Fitting a helical minibinder to a cytochrome c domain

A protein surface made mostly of loops poses an awkward chemical problem. Greasy side chains sit beside charged ones and exposed backbone, so a binder must cover the first without stranding the others away from water. Our target, a cytochrome c domain-containing protein from Acidobacteriota, offers such a site. The structures here are computed, and every statement about binding comes from calculated scores rather than experiments.

The target sequence: MVALAPALSGARAEEASVEHGKYLVEHVARCPECHTPRTESGELDRSRWMKGATLMALPIISPRDAYRKSPDLSSTSPLWSRWGEDGVERFLQTARNPRGNHADPPMPTYTLNAEDAQAIVAYLRTLP

The starting binder, 72 residues in three helices: DLFERILRQVREFLQQFDPEDRRQFLNTFKVEFEKFLERGGFSEEERERGRRLLQRFLRAERRRIRREERRQ

In silico complex, binder last:
């Protein structure tokens, strides 16, 4: 009885964190608007969810160094080996990557608390 | 004409991209141009004209992409 309770509690907590992260990603931060390509109809392409996309960096409204592509944020992205989960979490909390560089436009600067940043990372690590 | 000027500049900008990047850009541009028409304080006649110009532009650029892909 006791040995099973911790394991079930841990699995339920992780599942709740993933669901919280999904809500934050989709409805609050709205990461897919920039990290997911669109179809010809203009809808987000579910088959390429969070795989990165070509950004619209028009010359008349964009900084000279504006990002032209957004990175893949799915579980298979090289981001995870490059920054680690802790690096991505800290980026969401401080807007600084592990090298100390600040996020550049059009990536927003987030200052999330640790729980929310962890939830987002937990969700992203579930994406195929 | 403002709409035509914007579309000409976008066409020129697209020349730096390969076909797949151009396709993705156009798909996002469609959404953003439609928002611009809705929110820009234009009359319904102006919005209709903008939508027709947009549709013609997208059709032409997507056709150019398909022609380029057949050559590759």
């Amino acid at each position: 009885m006791v040995a099973l309770a911790p394991a079930l509690s841990g699995a339920r907590a992780e599942e709740a964190s993933v669901e919280h992260g999904k809500y934050l990603v989709e409805h609050v931060a709205r990461c897919p608007e920039c990290h997911t390509p669109r179809t010809e109809s203009g809808e987000l392409d579910r088959s390429r969810w969070m795989k990165g996309a070509t950004l619209m960096a028009l010359p008349i409204i964009s900084p000279r160094d504006a990002y032209r592509k957004s990175p893949d944020l799915s579980s298979t992205s090289p981001l995870w080996s490059r920054w680690g989960e802790d690096g991505v979490e800290r980026f969401l909390q401080t807007a600084r990557n592990p090298r100390g560089n600040h996020a550049d436009p059009p990536m927003p600067t987030y200052t999330l608390n640790a729980e929310d940043a962890q939830a987002i990372v937990a969700y992203l690590r579930t994406l195929p | 004409d403002l709409f035509e000027r914007i579309l000409r500049q976008v066409r020129e900008f697209l020349q730096q991209f390969d076909p797949e990047d151009r396709r993705q850009f156009l798909n996002t541009f469609k959404v953003e141009f439609e928002k611009f028409l809705e929110r820009g304080g234009f009359s319904e006649e102006e919005r209709e004209r903008g939508r027709r110009l947009l549709q013609r532009f997208l059709r032409a650029e997507r056709r150019r992409i398909r022609r380029e892909e057949r050559r590759q």

The binder's second helix supplies most of the initial contacts. Each round makes one mutation in the baseline, the best binder so far.

Round 1 changes glutamine 24 to aspartate, and predicted binding is improved. On the second helix, the glutamine hydrogen-bonds to target Thr54, whereas aspartate forms a salt bridge with target Arg48. The pose also shifts, bringing binder Phe29 and Phe33 against target Leu58, so the charge pair may be only part of the benefit. Asp24 joins the baseline.

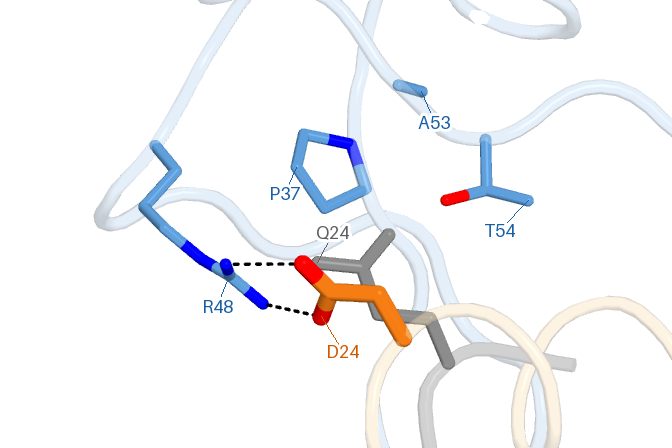
Glutamine 24 to aspartate near target Arg48 and Thr54, with the old side chain gray, the new one orange and target residues blue. Throughout, dashed lines are the polar contacts of just the one model drawn; the text counts only contacts that most of the models share.

In round 2, arginine 62 to phenylalanine is predicted to impair binding. Arginine reaches from the third helix to hydrogen-bond with the backbone of target Glu40. The ring still touches Glu40 but cannot make that bond, and binder Lys30 loses its hold on target Ser41. Arg62 stays.

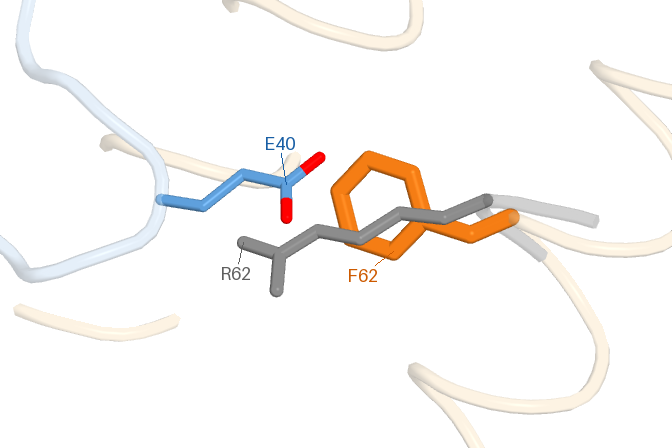
Arginine 62 to phenylalanine, beside target Glu40.

With phenylalanine 17 to methionine in round 3, predicted affinity rises. This loop residue gives up its contact with target Tyr67 and finds no steady replacement. Elsewhere, binder Arg23 gains a salt bridge to target Glu40, so the benefit may be indirect. Met17 is carried forward.

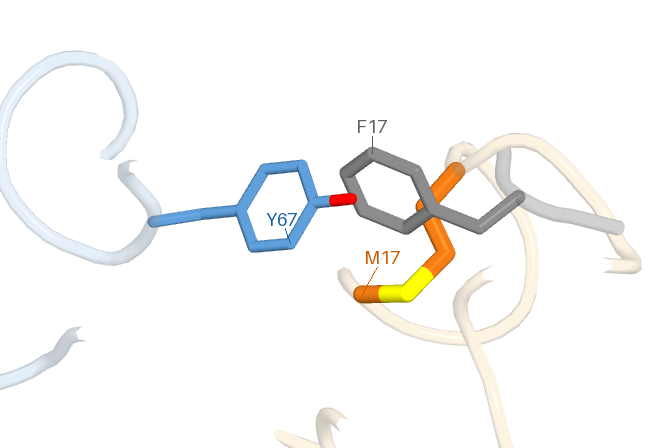
Phenylalanine 17 to methionine, with target Tyr67.

Round 4 takes isoleucine 6 to threonine, which is predicted to bind better. This first-helix position has no steady target contact before and only grazes target Leu58 after. Binder Gln9 now rests against target Ile60, perhaps because the smaller side chain lets the helix settle differently. The baseline adopts Thr6.

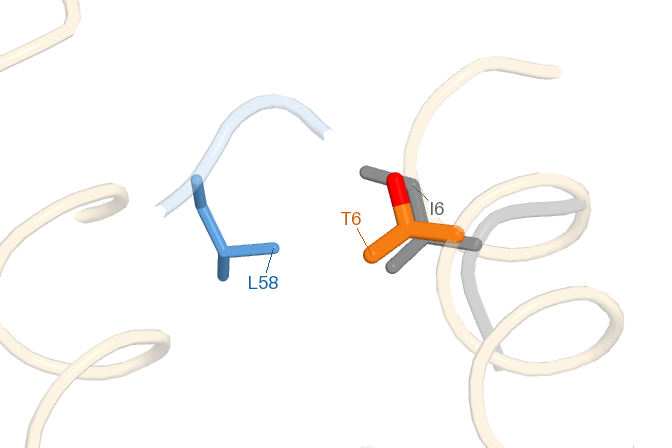
Isoleucine 6 to threonine, with target Leu58.

Round 5 tries arginine 62 to phenylalanine on this updated baseline, and predicted affinity falls sharply. Again the ring touches target Glu40 without the backbone hydrogen bond. The contacts do not explain why the penalty is larger now.

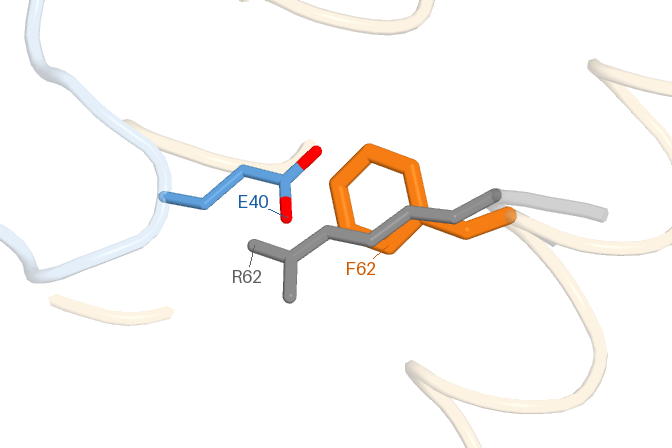
Arginine 62 to phenylalanine in the updated baseline, beside target Glu40.

Phenylalanine 25 to tyrosine, in round 6, is inferior by the score. From the second helix, phenylalanine lies against target Thr54, Met56 and Tyr67. Tyrosine loses Tyr67, and binder Phe36 leaves target Leu58. The added hydroxyl probably fits poorly in this largely nonpolar spot, and Phe25 remains.

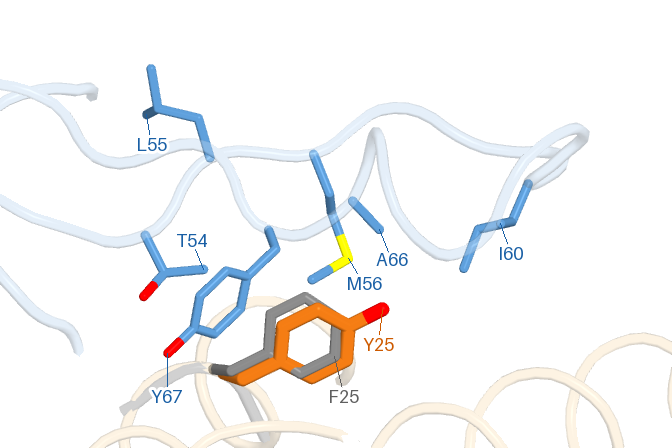
Phenylalanine 25 to tyrosine, among target Thr54, Met56 and Tyr67.

In round 7, aspartate 24 to glutamate reduces predicted binding. The longer acid keeps the salt bridge to target Arg48, touches target Pro37, Ala53 and Thr54, and hydrogen-bonds to the Thr54 backbone. A richer set of contacts need not score better: the extra flexibility, or partial burial of the charge, may cost more than it returns.

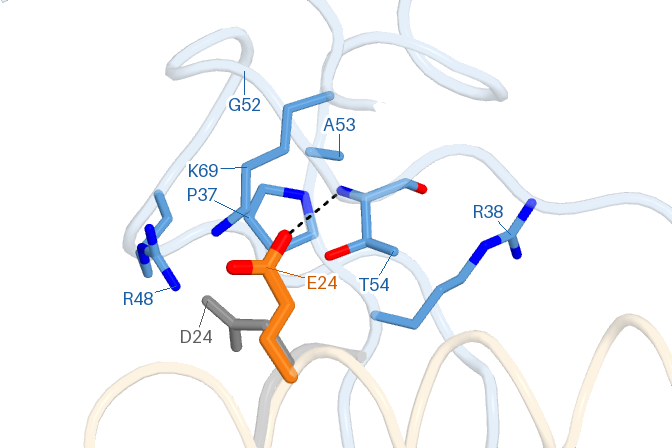
Aspartate 24 to glutamate, near target Pro37, Arg48, Ala53 and Thr54.

Round 8 changes arginine 62 to histidine, and predicted binding is essentially unchanged. Histidine touches target Glu40 without the hydrogen bond, while binder Lys30 trades its bond to target Ser41 for simple contact with Ser41 and Glu40. Losing arginine's bond therefore cannot by itself explain the phenylalanine results. The baseline keeps Arg62.

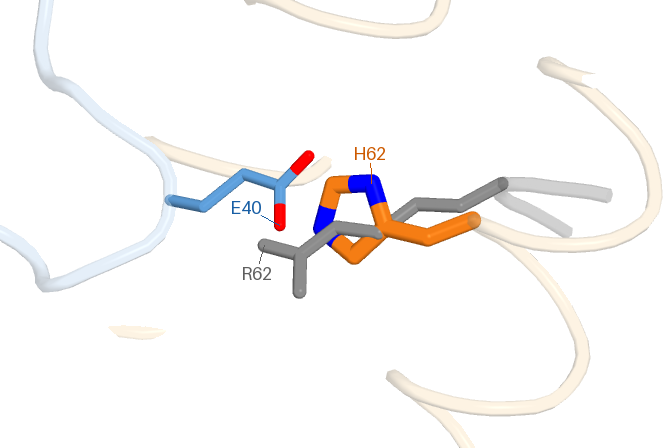
Arginine 62 to histidine, beside target Glu40.

Phenylalanine 29 to tyrosine, in round 9, is predicted to bind far worse. The original ring, on the second helix, covers target Met56 and Leu58. Tyrosine exchanges Leu58 for target Ile60, while binder Gln9 and Phe13 both lose Ile60. A polar hydroxyl seems to disrupt the packing across this greasy patch, so the mutation is dropped.

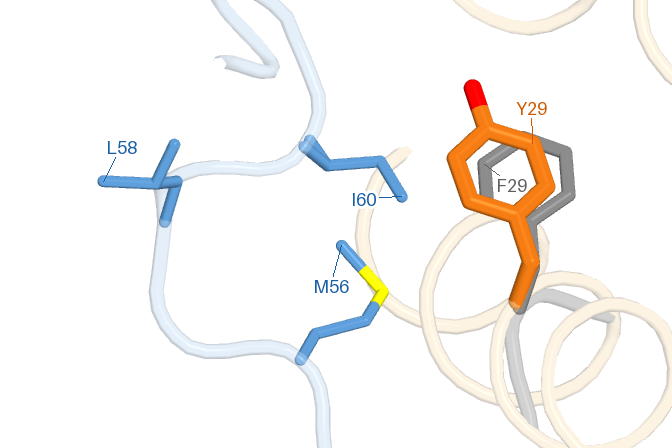
Phenylalanine 29 to tyrosine, with target Met56, Leu58 and Ile60.

Round 10 takes arginine 62 to tyrosine, with about the same predicted affinity. This ring also touches target Glu40 without a hydrogen bond, and binder Thr28 loses its bond to the target Thr54 backbone. Tyrosine and histidine both have polar groups that phenylalanine lacks, which may suit the acidic neighbor. Arg62 is retained.

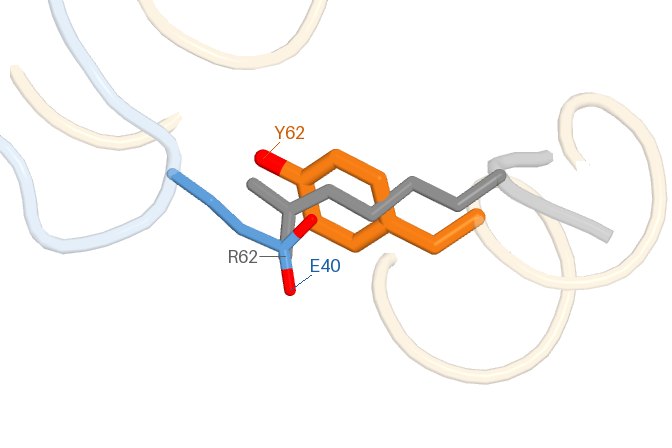
Arginine 62 to tyrosine, beside target Glu40.

For valine 31 to isoleucine in round 11, predicted binding is reduced. Both side chains reach from the second helix to target Arg38 and Gly42, so the contacts show no clear cause. Glycine lets a partner come right up to the backbone, and there may be little room for an extra carbon.

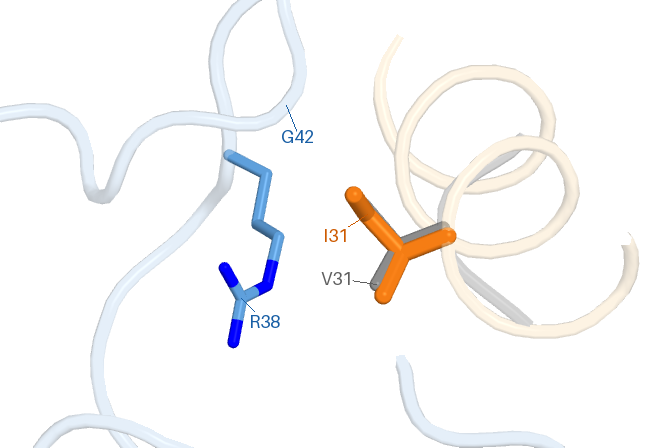
Valine 31 to isoleucine, against target Arg38 and Gly42.

In round 12, asparagine 27 to lysine is far inferior by the score. This second-helix asparagine hydrogen-bonds to the backbone of target Arg38 and nestles against Arg38, Thr39 and Glu40. With lysine, no reliable bound arrangement emerges, so its contacts cannot be read. A long, positive side chain is plausibly a poor substitute for a compact amide next to an arginine.

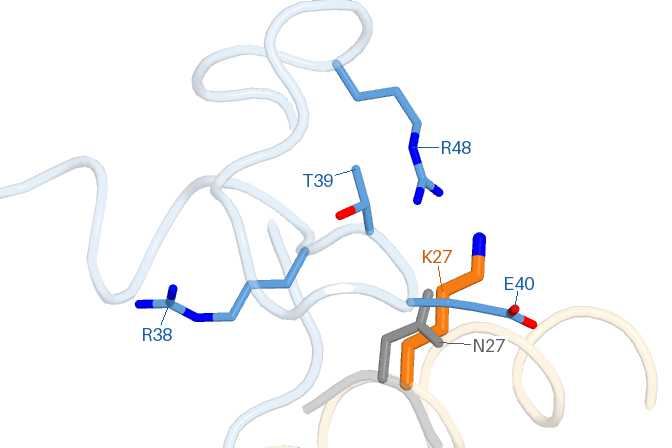
Asparagine 27 to lysine, near target Arg38, Thr39 and Glu40.

Round 13 changes valine 31 to glutamate, and predicted affinity drops steeply. Glutamate touches target Arg38 and Gly42 as valine does, but forms no salt bridge. Binder Lys30 also loses its bond to target Ser41, and Gln9 leaves target Ile60. Extra bulk plus an unpaired charge may be the trouble. Val31 stays.

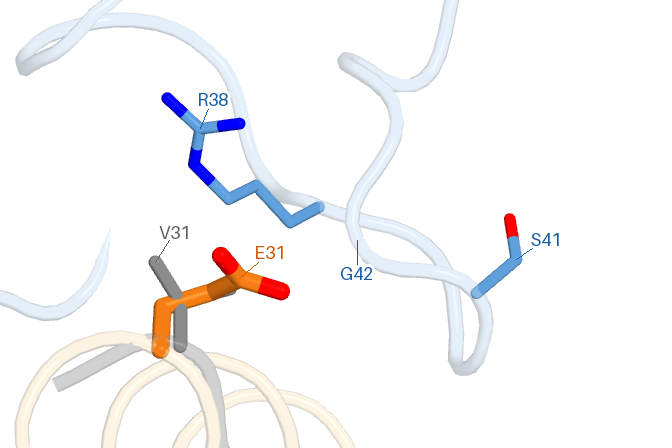
Valine 31 to glutamate, near target Arg38, Ser41 and Gly42.

Phenylalanine 13 to isoleucine, in round 14, is predicted to improve binding. On the first helix, the ring leans on target Ile60, whereas isoleucine meets target Ala66 and Tyr67. The smaller, branched hydrocarbon apparently suits that part of the loop. Ile13 enters the baseline.

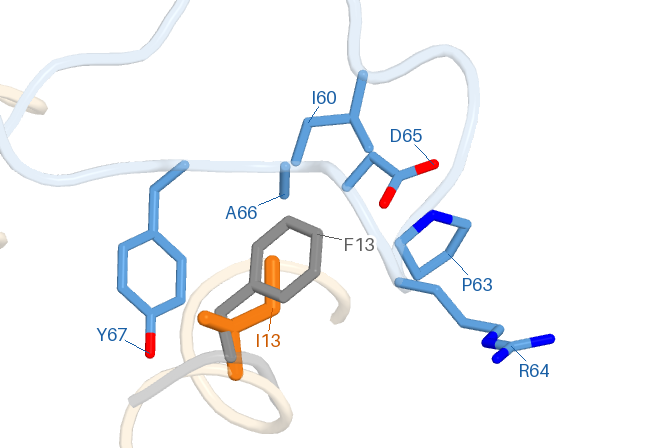
Phenylalanine 13 to isoleucine, with target Ile60, Ala66 and Tyr67.

With glutamate 32 to aspartate in round 15, predicted affinity falls. Glutamate lies along target Met56 and Leu58 from the second helix, while the shorter aspartate only brushes them. Binder Lys35 also ends up near the like-charged target Arg38. Glu32 is kept, its carbon chain probably serving as a packing surface.

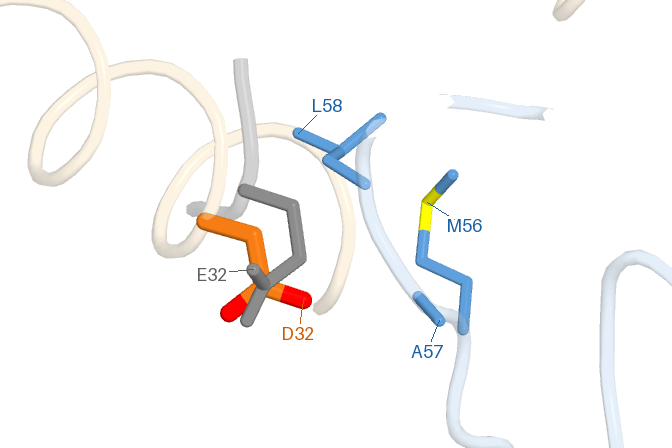
Glutamate 32 to aspartate, beside target Met56 and Leu58.

Round 16 takes aspartate 21 to glycine, leaving predicted binding about level. The salt bridge from this second-helix position to target Lys69 disappears, as does the one from binder Arg23 to target Glu40. These pairs may contribute little, or a new contact between binder Thr28 and target Met56 may compensate. Asp21 remains.

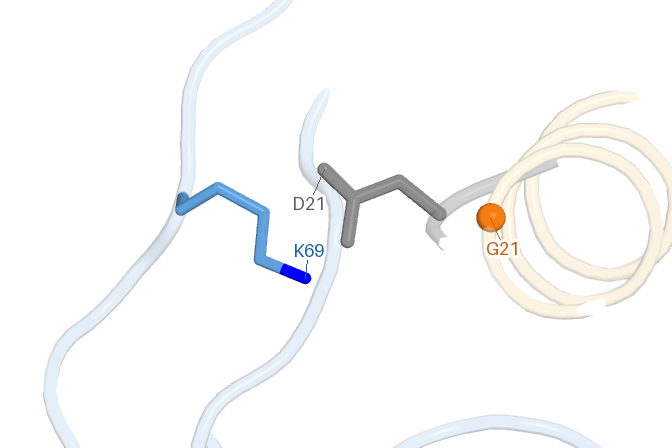
Aspartate 21 to glycine, with target Lys69.

In round 17, phenylalanine 25 to tryptophan is predicted to impair binding severely. Tryptophan keeps target Thr54, Met56 and Tyr67 and adds a hydrogen bond to the target Ala66 backbone. However, binder Ile13 loses Tyr67 and Phe29 loses target Leu58, suggesting that the larger ring displaces its neighbors. Phe25 stays.

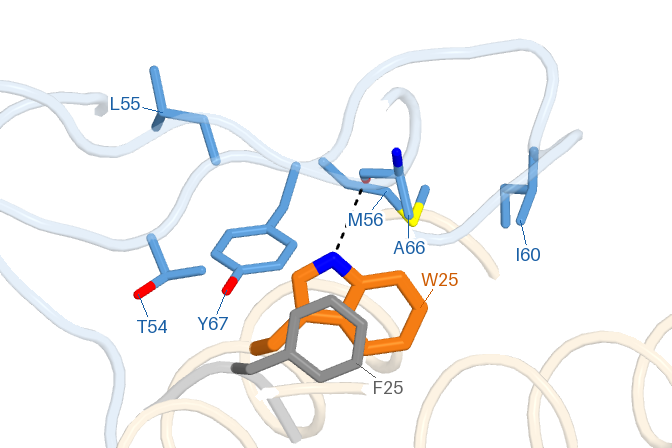
Phenylalanine 25 to tryptophan, among target Thr54, Met56, Ala66 and Tyr67.

The best design is the round 14 baseline, carrying Thr6, Ile13, Met17 and Asp24. It is predicted to bind far better than the starting binder, and its interface is modelled with confidence. In this model, Met17 does touch target Tyr67.

The final sequence: DLFERTLRQVREILQQMDPEDRRDFLNTFKVEFEKFLERGGFSEEERERGRRLLQRFLRAERRRIRREERRQ

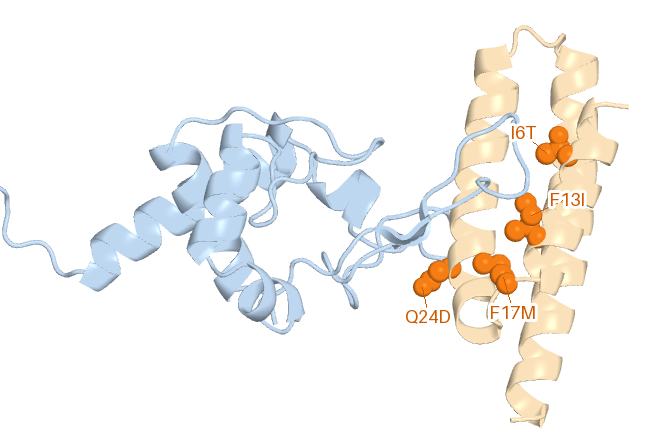
The final complex, with the target pale blue, the binder pale orange and side chains that differ from the start as orange spheres.

For this target, the predictions favor a closely fitted nonpolar surface over its Met56, Leu58 and Tyr67. That means phenylalanine at binder positions 25 and 29, isoleucine at 13, and the reach of glutamate at 32. Binder Phe33 and Phe36 also cover Leu58, though neither was varied. Threonine at 6 and methionine at 17 are preferred for less obvious reasons.

Along the target's polar stretch from Arg38 to Arg48, the predictions favor compact binder side chains: aspartate at 24 for the salt bridge, asparagine at 27 for the backbone hydrogen bond, and valine at 31. Position 62 accepts arginine, histidine or tyrosine, and the acid at 21 appears dispensable. The changes to avoid are hydroxyls on rings 25 and 29, tryptophan at 25, phenylalanine at 62, a shorter acid at 32, and longer side chains at 24, 27 and 31.